The site on this excisionase from Niabella posed a mixed chemical problem. A helix offered a small patch of aromatic and aliphatic surface, bordered by charged side chains, while the adjoining loop and strand presented polar groups that need hydrogen-bond partners once water is displaced. The binder, an antibody Fv, had to suit both kinds of surface.

Target: MNPAKPYTLVMIPAEEWQALKDQLQQIREELRHQREQYKEPGITADYILASVFMKAVDIKKSKLYELIAENKIKTVKKSRHLYVLATEVKRYFTDPDIR

Starting Fv: VH: EVKLVESGEGLVKPGGSLKLSCAASGFTFDTYFMSWVRQTPEKRLDWVAYIPYDEGVEYYADTVKGRFTISRDNARNTLYLQMSSLKSEDTAMYYCTRDTNLPGTYFIYVWGTGTTVTVSS VL: DIVMTQSQKFMSTSVGDRVSVTCKASQNVKNRVAWYQQKSGQSPKVVIYSASTRASGVPDRFTGSGSGTDFTLTISNVQSEDLAEYFCHQYGSIPRTFGGGTKLEIK

Co-folded model of the target and the binder:
């Protein structure tokens, strides 16, 4: 479950907000888990920039997007920025299924 | 309302080329992964290509690598599929698709109406 | 590539019955499985994702179960509008792959 509680995507346009409402059940499962207040509305302290994640685990953009597409890391795209859940750094090294 | 509308249908001979377009509306286009999925006359669904938020990191099914190019124009909210060296087995209904954007749960959620490509002598 | 196998291509049932559509993955996909419903002349529509989570607007008579390699879509109290083809789909490995489909017929 996503560690951000409550987890909100306030910067999402109305149509994306509508799609998110349709999936509230999945968000409830994710929101059993935390949040942060002051970078963009709806992004918690639990998230780091994708560039920071890539440096921390020493991967390039192509590997990052592969991990996202295979649903092996939790990410959020907000506005122009891509964020990765910070705990994924540790999980990258400890979970054999993620690499 | 989220909408995906494909265009560019055609009947082409083997070896020919065709470009498909998908007009997206009702959502912030550049925050979603997009893909093309085709459905053969036998109703088999085949993933064709996948493109993240911007160009440069595309994925292709082995059966289309080197022949197809997926691209997107985020300023125009449009997804493209350039097809070349077409074969009879490329005959299908081509769907533009959009993933969800829920963390860790990205899967094909929205399907377009589809556009038909027929490759026949 | 992960092969998704739906061993039953056709299933026939009656309104009010319970029917189960099965899908087997050639490798462990954990819970990264979705079920799509496709009615004649229409685009596919997701009914279940994450193996067991119902998509928005899907009646609660649709339930998904399974993890790892064996997955089931169960429709209880089948209605005439459930006439469709059902596809399982894995999204845990590139390339993403679909099952061959199971066509549900209502008597």
């Amino acid at each position: 479950m996503n560690p951000a509680k409550p987890y909100t995507l306030v910067m999402i346009p109305a149509e994306e907000w509508q799609a998110l409402k349709d999936q509230l059940q999945q968000i409830r499962e994710e929101l059993r888990h935390q949040r942060e207040q002051y970078k963009e509305p709806g992004i918690t302290a639990d998230y780091i920039l994708a560039s920071v994640f890539m440096k921390a685990v020493d991967i390039k953009k192509s590997k990052l997007y592969e991990l996202i597409a295979e649903n092996k890391i939790k990410t959020v795209k907000k506005s122009r920025h891509l964020y990765v859940l910070a705990t994924e750094v540790k999980r990258y090294f400890t979970d054999p299924d993620i690499r | 309302e989220v909408k995906l509308v494909e265009s560019g249908e055609g009947l082409v001979k083997p070896g020919g080329s065709l470009k498909l377009s998908c007009a997206a509306s009702g959502f912030t286009f550049d925050t979603y992964f997009m893909s093309w999925v085709r459905q053969t006359p036998e109703k088999r669904l085949d993933w064709v290509a996948y493109i993240p938020y911007d160009e440069g990191v595309e994925y292709y099914a082995d059966t289309v690598k080197g022949r197809f190019t997926i691209s997107r124009d985020n300023a125009r909210n449009t997804l493209y599929l350039q097809m070349s060296s077409l074969k009879s087995e490329d005959t299908a209904m081509y769907y533009c698709t959009r993933d969800t954007n829920l963390p860790g749960t990205y899967f094909i959620y929205v399907w377009g109406t589809g556009t038909t490509v027929t490759v026949s002598s | 590539d992960i092969v998704m196998t739906q061993s039953q291509k056709f299933m026939s049932t009656s309104v009010g019955d319970r029917v189960s559509v099965t899908c087997k993955a050639s490798q462990n996909v954990k819970n990264r499985v979705a079920w799509y419903q496709q009615k004649s002349g229409q685009s596919p529509k997701v009914v279940i994702y994450s193996a067991s989570t119902r998509a928005s607007g899907v009646p609660d008579r649709f339930t998904g179960s399974g993890s790892g390699t064996d997955f089931t879509l169960t429709i209880s109290n089948v209605q005439s509008e459930d006439l469709a083809e059902y596809f399982c789909h894995q999204y845990g490995s590139i390339p993403r792959t679909f099952g061959g489909g199971t066509k549900l017929e209502i008597k």

All structures and outcomes here were computed, and none was tested experimentally. Residues are numbered sequentially along each chain, without an antibody numbering scheme. Binder residues are marked heavy or light, and unmarked residues belong to the target.

## Trial 1: heavy T105E and Y106R

Both mutations lay in CDR-H3. The backbones of heavy T105 and heavy Y106 hydrogen-bonded to N71 in the target loop, and the tyrosine also rested against I68 and bonded to T75. The variant scored above the starting design and became the running best.

The bonds to N71 survived a shift in pose. Heavy R106 left I68 but kept a bond to T75 and added one to its backbone, while heavy T31 lost K77 and heavy D54 and V57 lost K61. Arginine's long reach and hydrogen-bond donors may suit the exposed strand backbone, although neither mutation was tested alone.

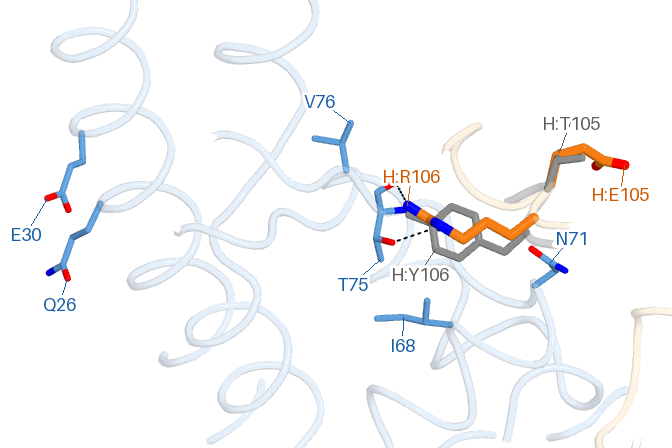
Heavy Y106R and T105E near I68, N71 and T75, with old side chains gray, new ones orange and target residues blue. In every panel, a dashed line is a polar contact in that particular model; only those that persist from model to model count as bonds in the text.

## Trial 2: heavy Y53L and G104N

Heavy Y53 in CDR-H2 spanned helix and strand, touching Y65, K77 and L82, while heavy G104 in CDR-H3 only grazed N71 and I73 through T75. The predicted effect was negative.

In a shifted pose, the leucine reached only K77, and the asparagine lay against K74. Leucine is hydrophobic but lacks the length and flat face of tyrosine, so losing Y65 and L82 plausibly outweighed the gains.

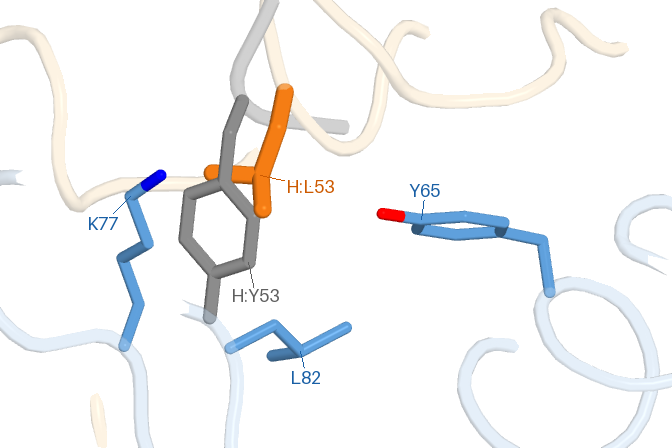
Heavy Y53L beside Y65, K77 and L82, with the old binder laid onto the new pose.

## Trial 3: heavy G104S and R106K

Serine replaced the lightly engaged glycine, and lysine replaced the arginine that bonded to N71 and T75. This pair scored below the running best.

The lysine reproduced those bonds and touched I68, and the serine met K74. However, heavy P103 lost K74 and heavy E105 lost its backbone bond to N71. A side chain at heavy position 104 may have disturbed its neighbours, but with contacts also regained at K61 and K77, the cause was unclear.

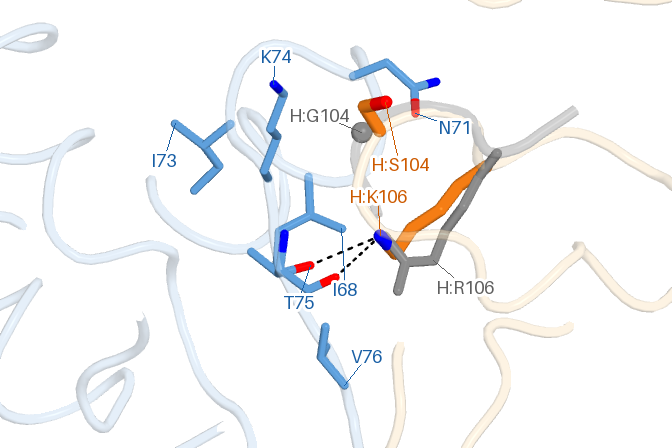
Heavy R106K and G104S with I68, N71, K74 and T75.

## Trial 4: heavy G104T and R106Y

Heavy G104, which skimmed the loop and strand, became threonine, and heavy R106, the partner of T75, reverted to tyrosine. The predicted effect was strongly negative.

The tyrosine recovered its original contacts, without the bond to the T75 backbone, and the threonine merely brushed N71. That missing bond could have mattered, as could placing a branched residue where the loop may need glycine's conformational freedom.

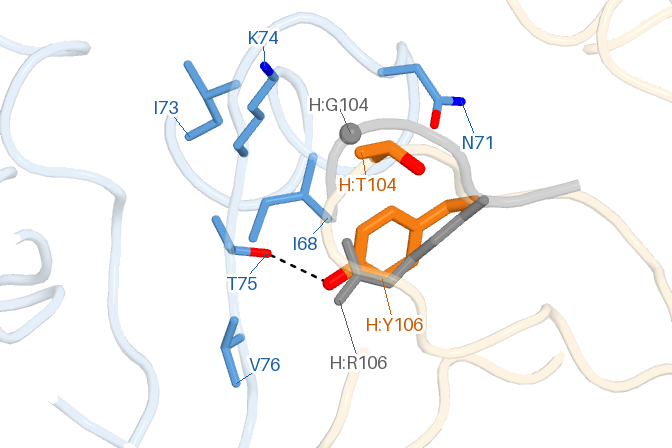
Heavy R106Y and G104T with I68, N71 and I73 through V76.

## Trial 5: heavy Y53D and E105S

Aspartate replaced the ring that lay against Y65, K77 and L82, and serine replaced heavy E105, whose backbone bonded to N71. The design scored far below the running best.

The pose moved, and the serine kept the backbone bond. The aspartate formed a salt bridge with K77 but gave up Y65 and L82. A charge pair was probably poor compensation for buried aromatic surface, though the serine may have shared the blame.

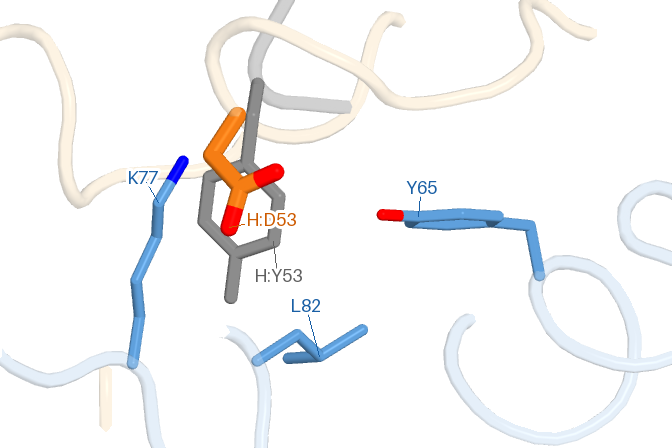
Heavy Y53D with Y65, K77 and L82.

## Trial 6: light G92Y and I94G

In CDR-L3, light G92 sat at the fringe of E70 and K72, while light I94 covered A69 and E70 and bonded to E70 through its backbone. Together the mutations had a negative predicted effect.

The tyrosine gained no firm contact for its bulk, and the new glycine retained only the backbone bond. Light Y91 also lost its bond to N71. Uncovering the end of the helix was a likely cost.

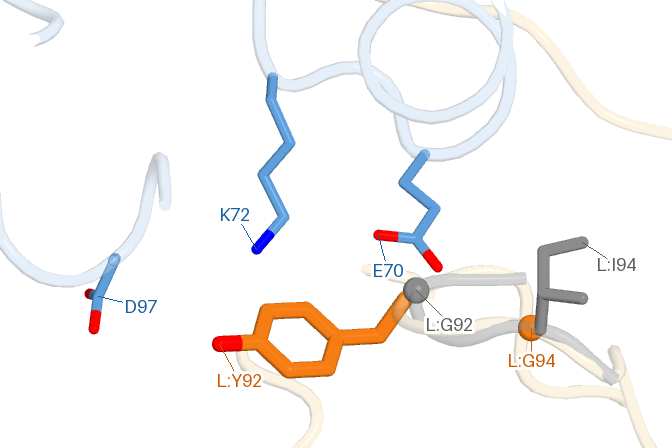
Light I94G and G92Y near E70, K72 and D97, with the old binder laid onto the new pose.

## Trial 7: heavy E105D and R106T

These mutations shortened both CDR-H3 residues whose backbones bonded to N71, including the arginine that reached T75. The result scored below the running best.

The N71 bonds persisted in an altered pose, and the threonine touched I68 but made no bond to T75. New heavy-chain contacts with K77 apparently did not make up for that loss.

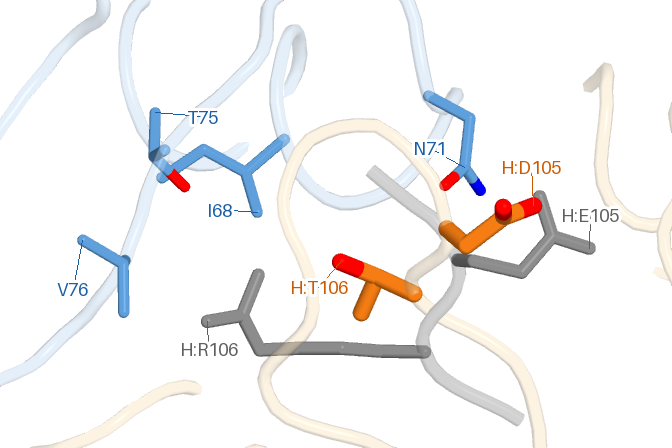
Heavy R106T and E105D with I68, N71, T75 and V76.

## Trial 8: light R32Y and R96G

Light R32 in CDR-L1 hydrogen-bonded to the N71 backbone, and light R96 in CDR-L3 made only glancing contact with A69 and N71. Replacing both had a negative predicted effect.

The tyrosine kept the bond and leaned on N71, whereas the glycine had no lasting contact. The pose changed, heavy R106 lost the T75 backbone, and light K30 lost its packing against D97. Light R96 may have supported the interface indirectly, but its role was not isolated.

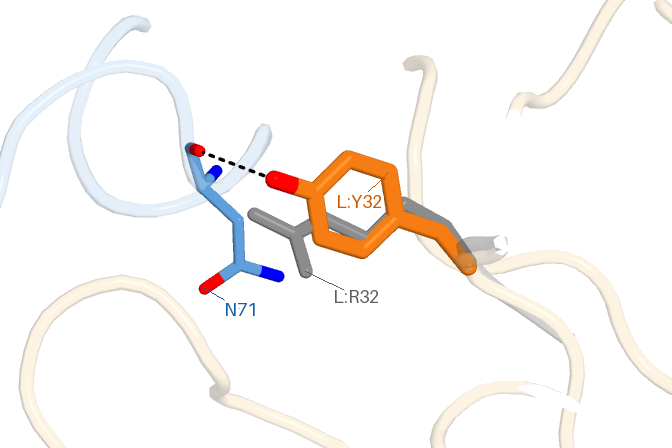
Light R32Y beside N71, with the old binder laid onto the new pose.

## Trial 9: heavy P103K and light G92S

Heavy P103 in CDR-H3 lay along strand residues K74, T75 and V76, while light G92 was only loosely near E70 and K72. The variant scored far below the running best.

The lysine found no stable partner in the shifted pose, the serine stayed marginal, and heavy E105 lost its N71 bond. Proline probably provided both a compact surface against the strand and a restraint on the loop's shape.

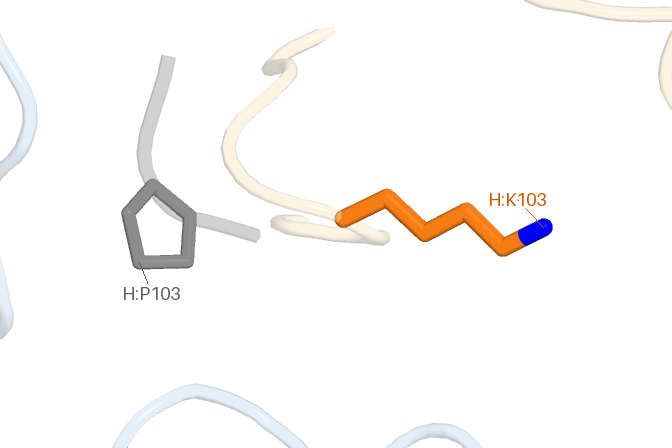
Heavy P103K, with the old binder laid onto the new pose and no target residue close enough to draw.

## Trial 10: heavy D54E and Y59M

In CDR-H2 of the running best, heavy D54 had no persistent contact. Heavy Y59 touched A69 and hydrogen-bonded to the backbone of Y65 and E66. The predicted effect was positive, and both mutations were carried forward.

The glutamate formed a salt bridge with K61, and the methionine settled against Y65 and A69. Heavy T31, V57 and R106 picked up K77, K61 and I68, respectively. Either the charge pair or a nonpolar side chain on the helix, whose backbone is largely hydrogen-bonded already, could have helped.

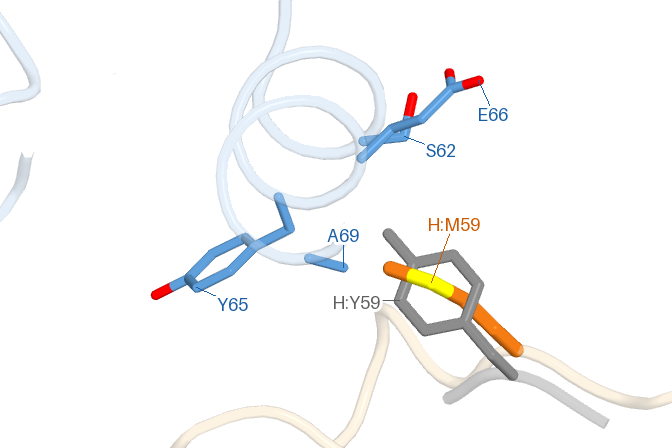
Heavy Y59M with S62, Y65, E66 and A69.

## Trial 11: heavy Y53V and R106A

Small nonpolar residues replaced heavy Y53, which touched Y65, K77 and L82, and heavy R106, which now engaged I68, N71 and T75. The design scored far below the new running best.

The binder could not be placed reliably, so no new contacts could be read. Trimming both large side chains presumably removed too much support.

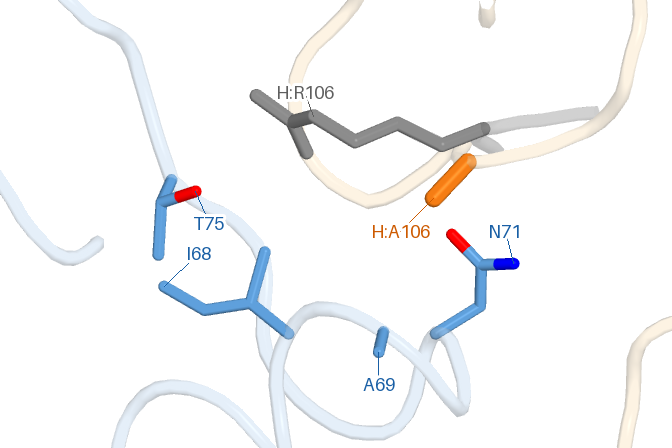
Heavy R106A near I68, A69, N71 and T75, with the variant laid onto the earlier design's pose.

## Trial 12: heavy V57E and R106E

Glutamate replaced both heavy V57, which sat against K61 and Y65 from CDR-H2, and the arginine bonded to T75. The predicted effect was negative and large.

No dependable binding geometry emerged. On chemical grounds, a charged glutamate could neither donate arginine's hydrogen bonds nor match valine's nonpolar surface, and either deficit may have contributed.

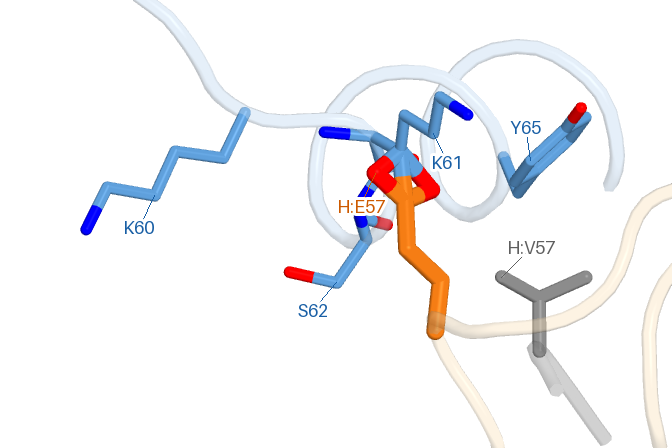
Heavy V57E with K60, K61, S62 and Y65.

## Trial 13: heavy Y50K and P52S

These CDR-H2 residues faced the helix, heavy Y50 at A69 and heavy P52 at Y65. Their replacement scored far below the running best.

The lysine scarcely reached A69. The serine still touched Y65, but heavy M59 no longer did. More flexible, polar residues seemed to loosen the cover over this hydrophobic patch.

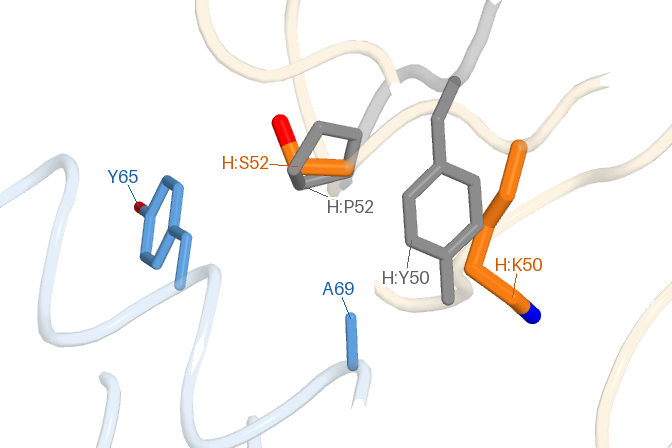
Heavy P52S and Y50K with Y65 and A69.

## Trial 14: heavy P103R and G104S

The proline lying along K74 through V76 was mutated together with the adjacent glycine, which hardly met the target. The predicted effect was negative.

The arginine made a backbone-to-backbone bond with T75 in place of the proline's packing, and the serine touched K74. Heavy E105 lost N71 and heavy R106 lost the T75 backbone, suggesting that the proline and glycine had helped position the residues after them.

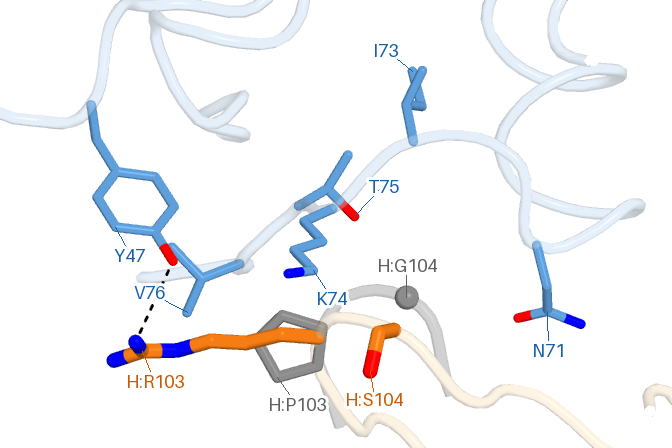
Heavy P103R and G104S with Y47, N71 and I73 through V76.

## Trial 15: heavy E54D and P103L

Heavy E54, paired with K61, reverted to aspartate, and leucine replaced the proline on the strand. This combination scored far below the running best.

The aspartate kept the salt bridge, so glutamate's length was not essential for it. The leucine touched Y47, K74 and T75 but not V76, and heavy E105 again lost its N71 bond. That loss accompanied every replacement of heavy P103, making altered loop shape the likelier explanation.

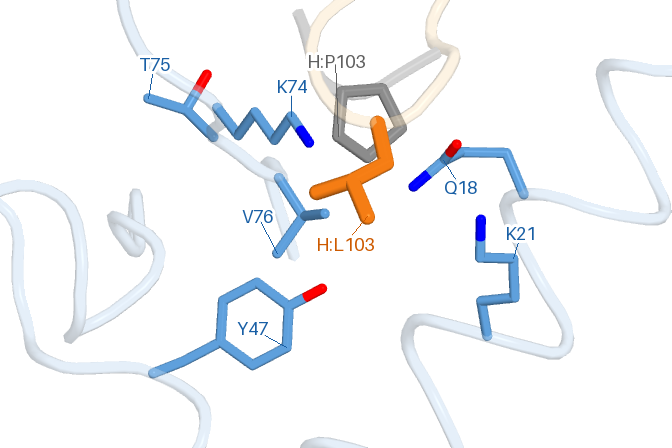
Heavy P103L near Y47, K74, T75 and V76, with the old binder laid onto the new pose.

## Trial 16: heavy Y53P and R106T

Proline replaced the tyrosine spanning Y65, K77 and L82, and threonine replaced the arginine at I68, N71 and T75. A strongly negative predicted effect followed.

The binder's placement was too uncertain to assign contacts. The same threonine had allowed a defined pose in trial 7, on an earlier background, so losing the aromatic ring or constraining CDR-H2 probably added to the damage.

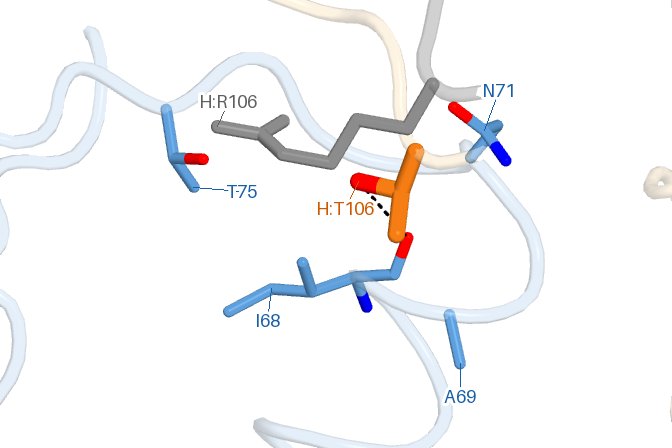
Heavy R106T with I68, A69, N71 and T75.

## Trial 17: heavy M59F and light R32K

Heavy M59 rested on Y65 and A69, while light R32 lay against N71 and bonded to its backbone. The variant scored above the running best and replaced it.

The phenylalanine covered E66 as well as Y65 and A69, and heavy V57 gained S62. The lysine stayed against N71 without the hydrogen bond. Broader nonpolar coverage of the helix was a plausible reason, though the mutations' contributions could not be separated.

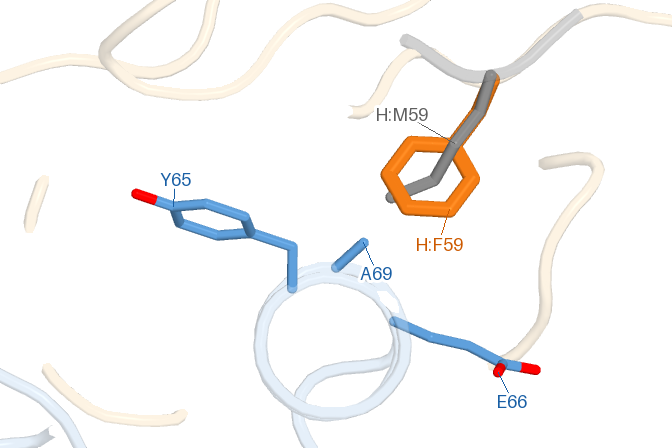
Heavy M59F with Y65, E66 and A69.

## The final design and what the predictions favored

The best design overall came from trial 17 and scored far above the start, with a confidently predicted interface. It carried heavy D54E, Y59F, T105E and Y106R, and light R32K.

Final Fv: VH: EVKLVESGEGLVKPGGSLKLSCAASGFTFDTYFMSWVRQTPEKRLDWVAYIPYEEGVEFYADTVKGRFTISRDNARNTLYLQMSSLKSEDTAMYYCTRDTNLPGERFIYVWGTGTTVTVSS VL: DIVMTQSQKFMSTSVGDRVSVTCKASQNVKNKVAWYQQKSGQSPKVVIYSASTRASGVPDRFTGSGSGTDFTLTISNVQSEDLAEYFCHQYGSIPRTFGGGTKLEIK

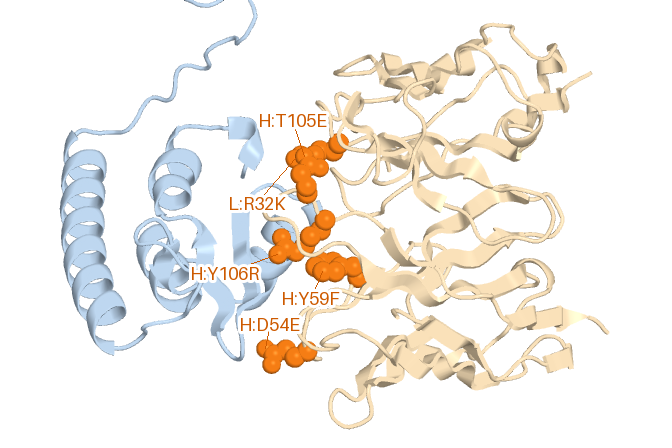
The whole final complex, with the target pale blue, the binder pale orange and side chains that differ from the start as orange spheres.

Because mutations came in pairs, preferences at single positions remained inferences. On the helix, the predictions favored aromatic and nonpolar cover over Y65, I68 and A69, supplied by heavy F33, Y50, P52, V57 and F59 and light I94. A large aromatic residue at heavy position 53 linked that patch to K77 and L82. Complementary charges sat at the edges, heavy E54 with K61 and light K30 with D97.

Along the loop and strand, they favored proline at heavy 103, glycine at heavy 104 and a long hydrogen-bond donor, preferably arginine, at heavy 106 to reach T75. N71 was held by the backbones of heavy E105, heavy R106 and light Y91, so loop shape appeared important there. The predictions argued against shrinking heavy Y53, heavy R106 or light I94, replacing the CDR-H3 proline or glycine, and trading nonpolar cover of the helix for charged or small polar side chains.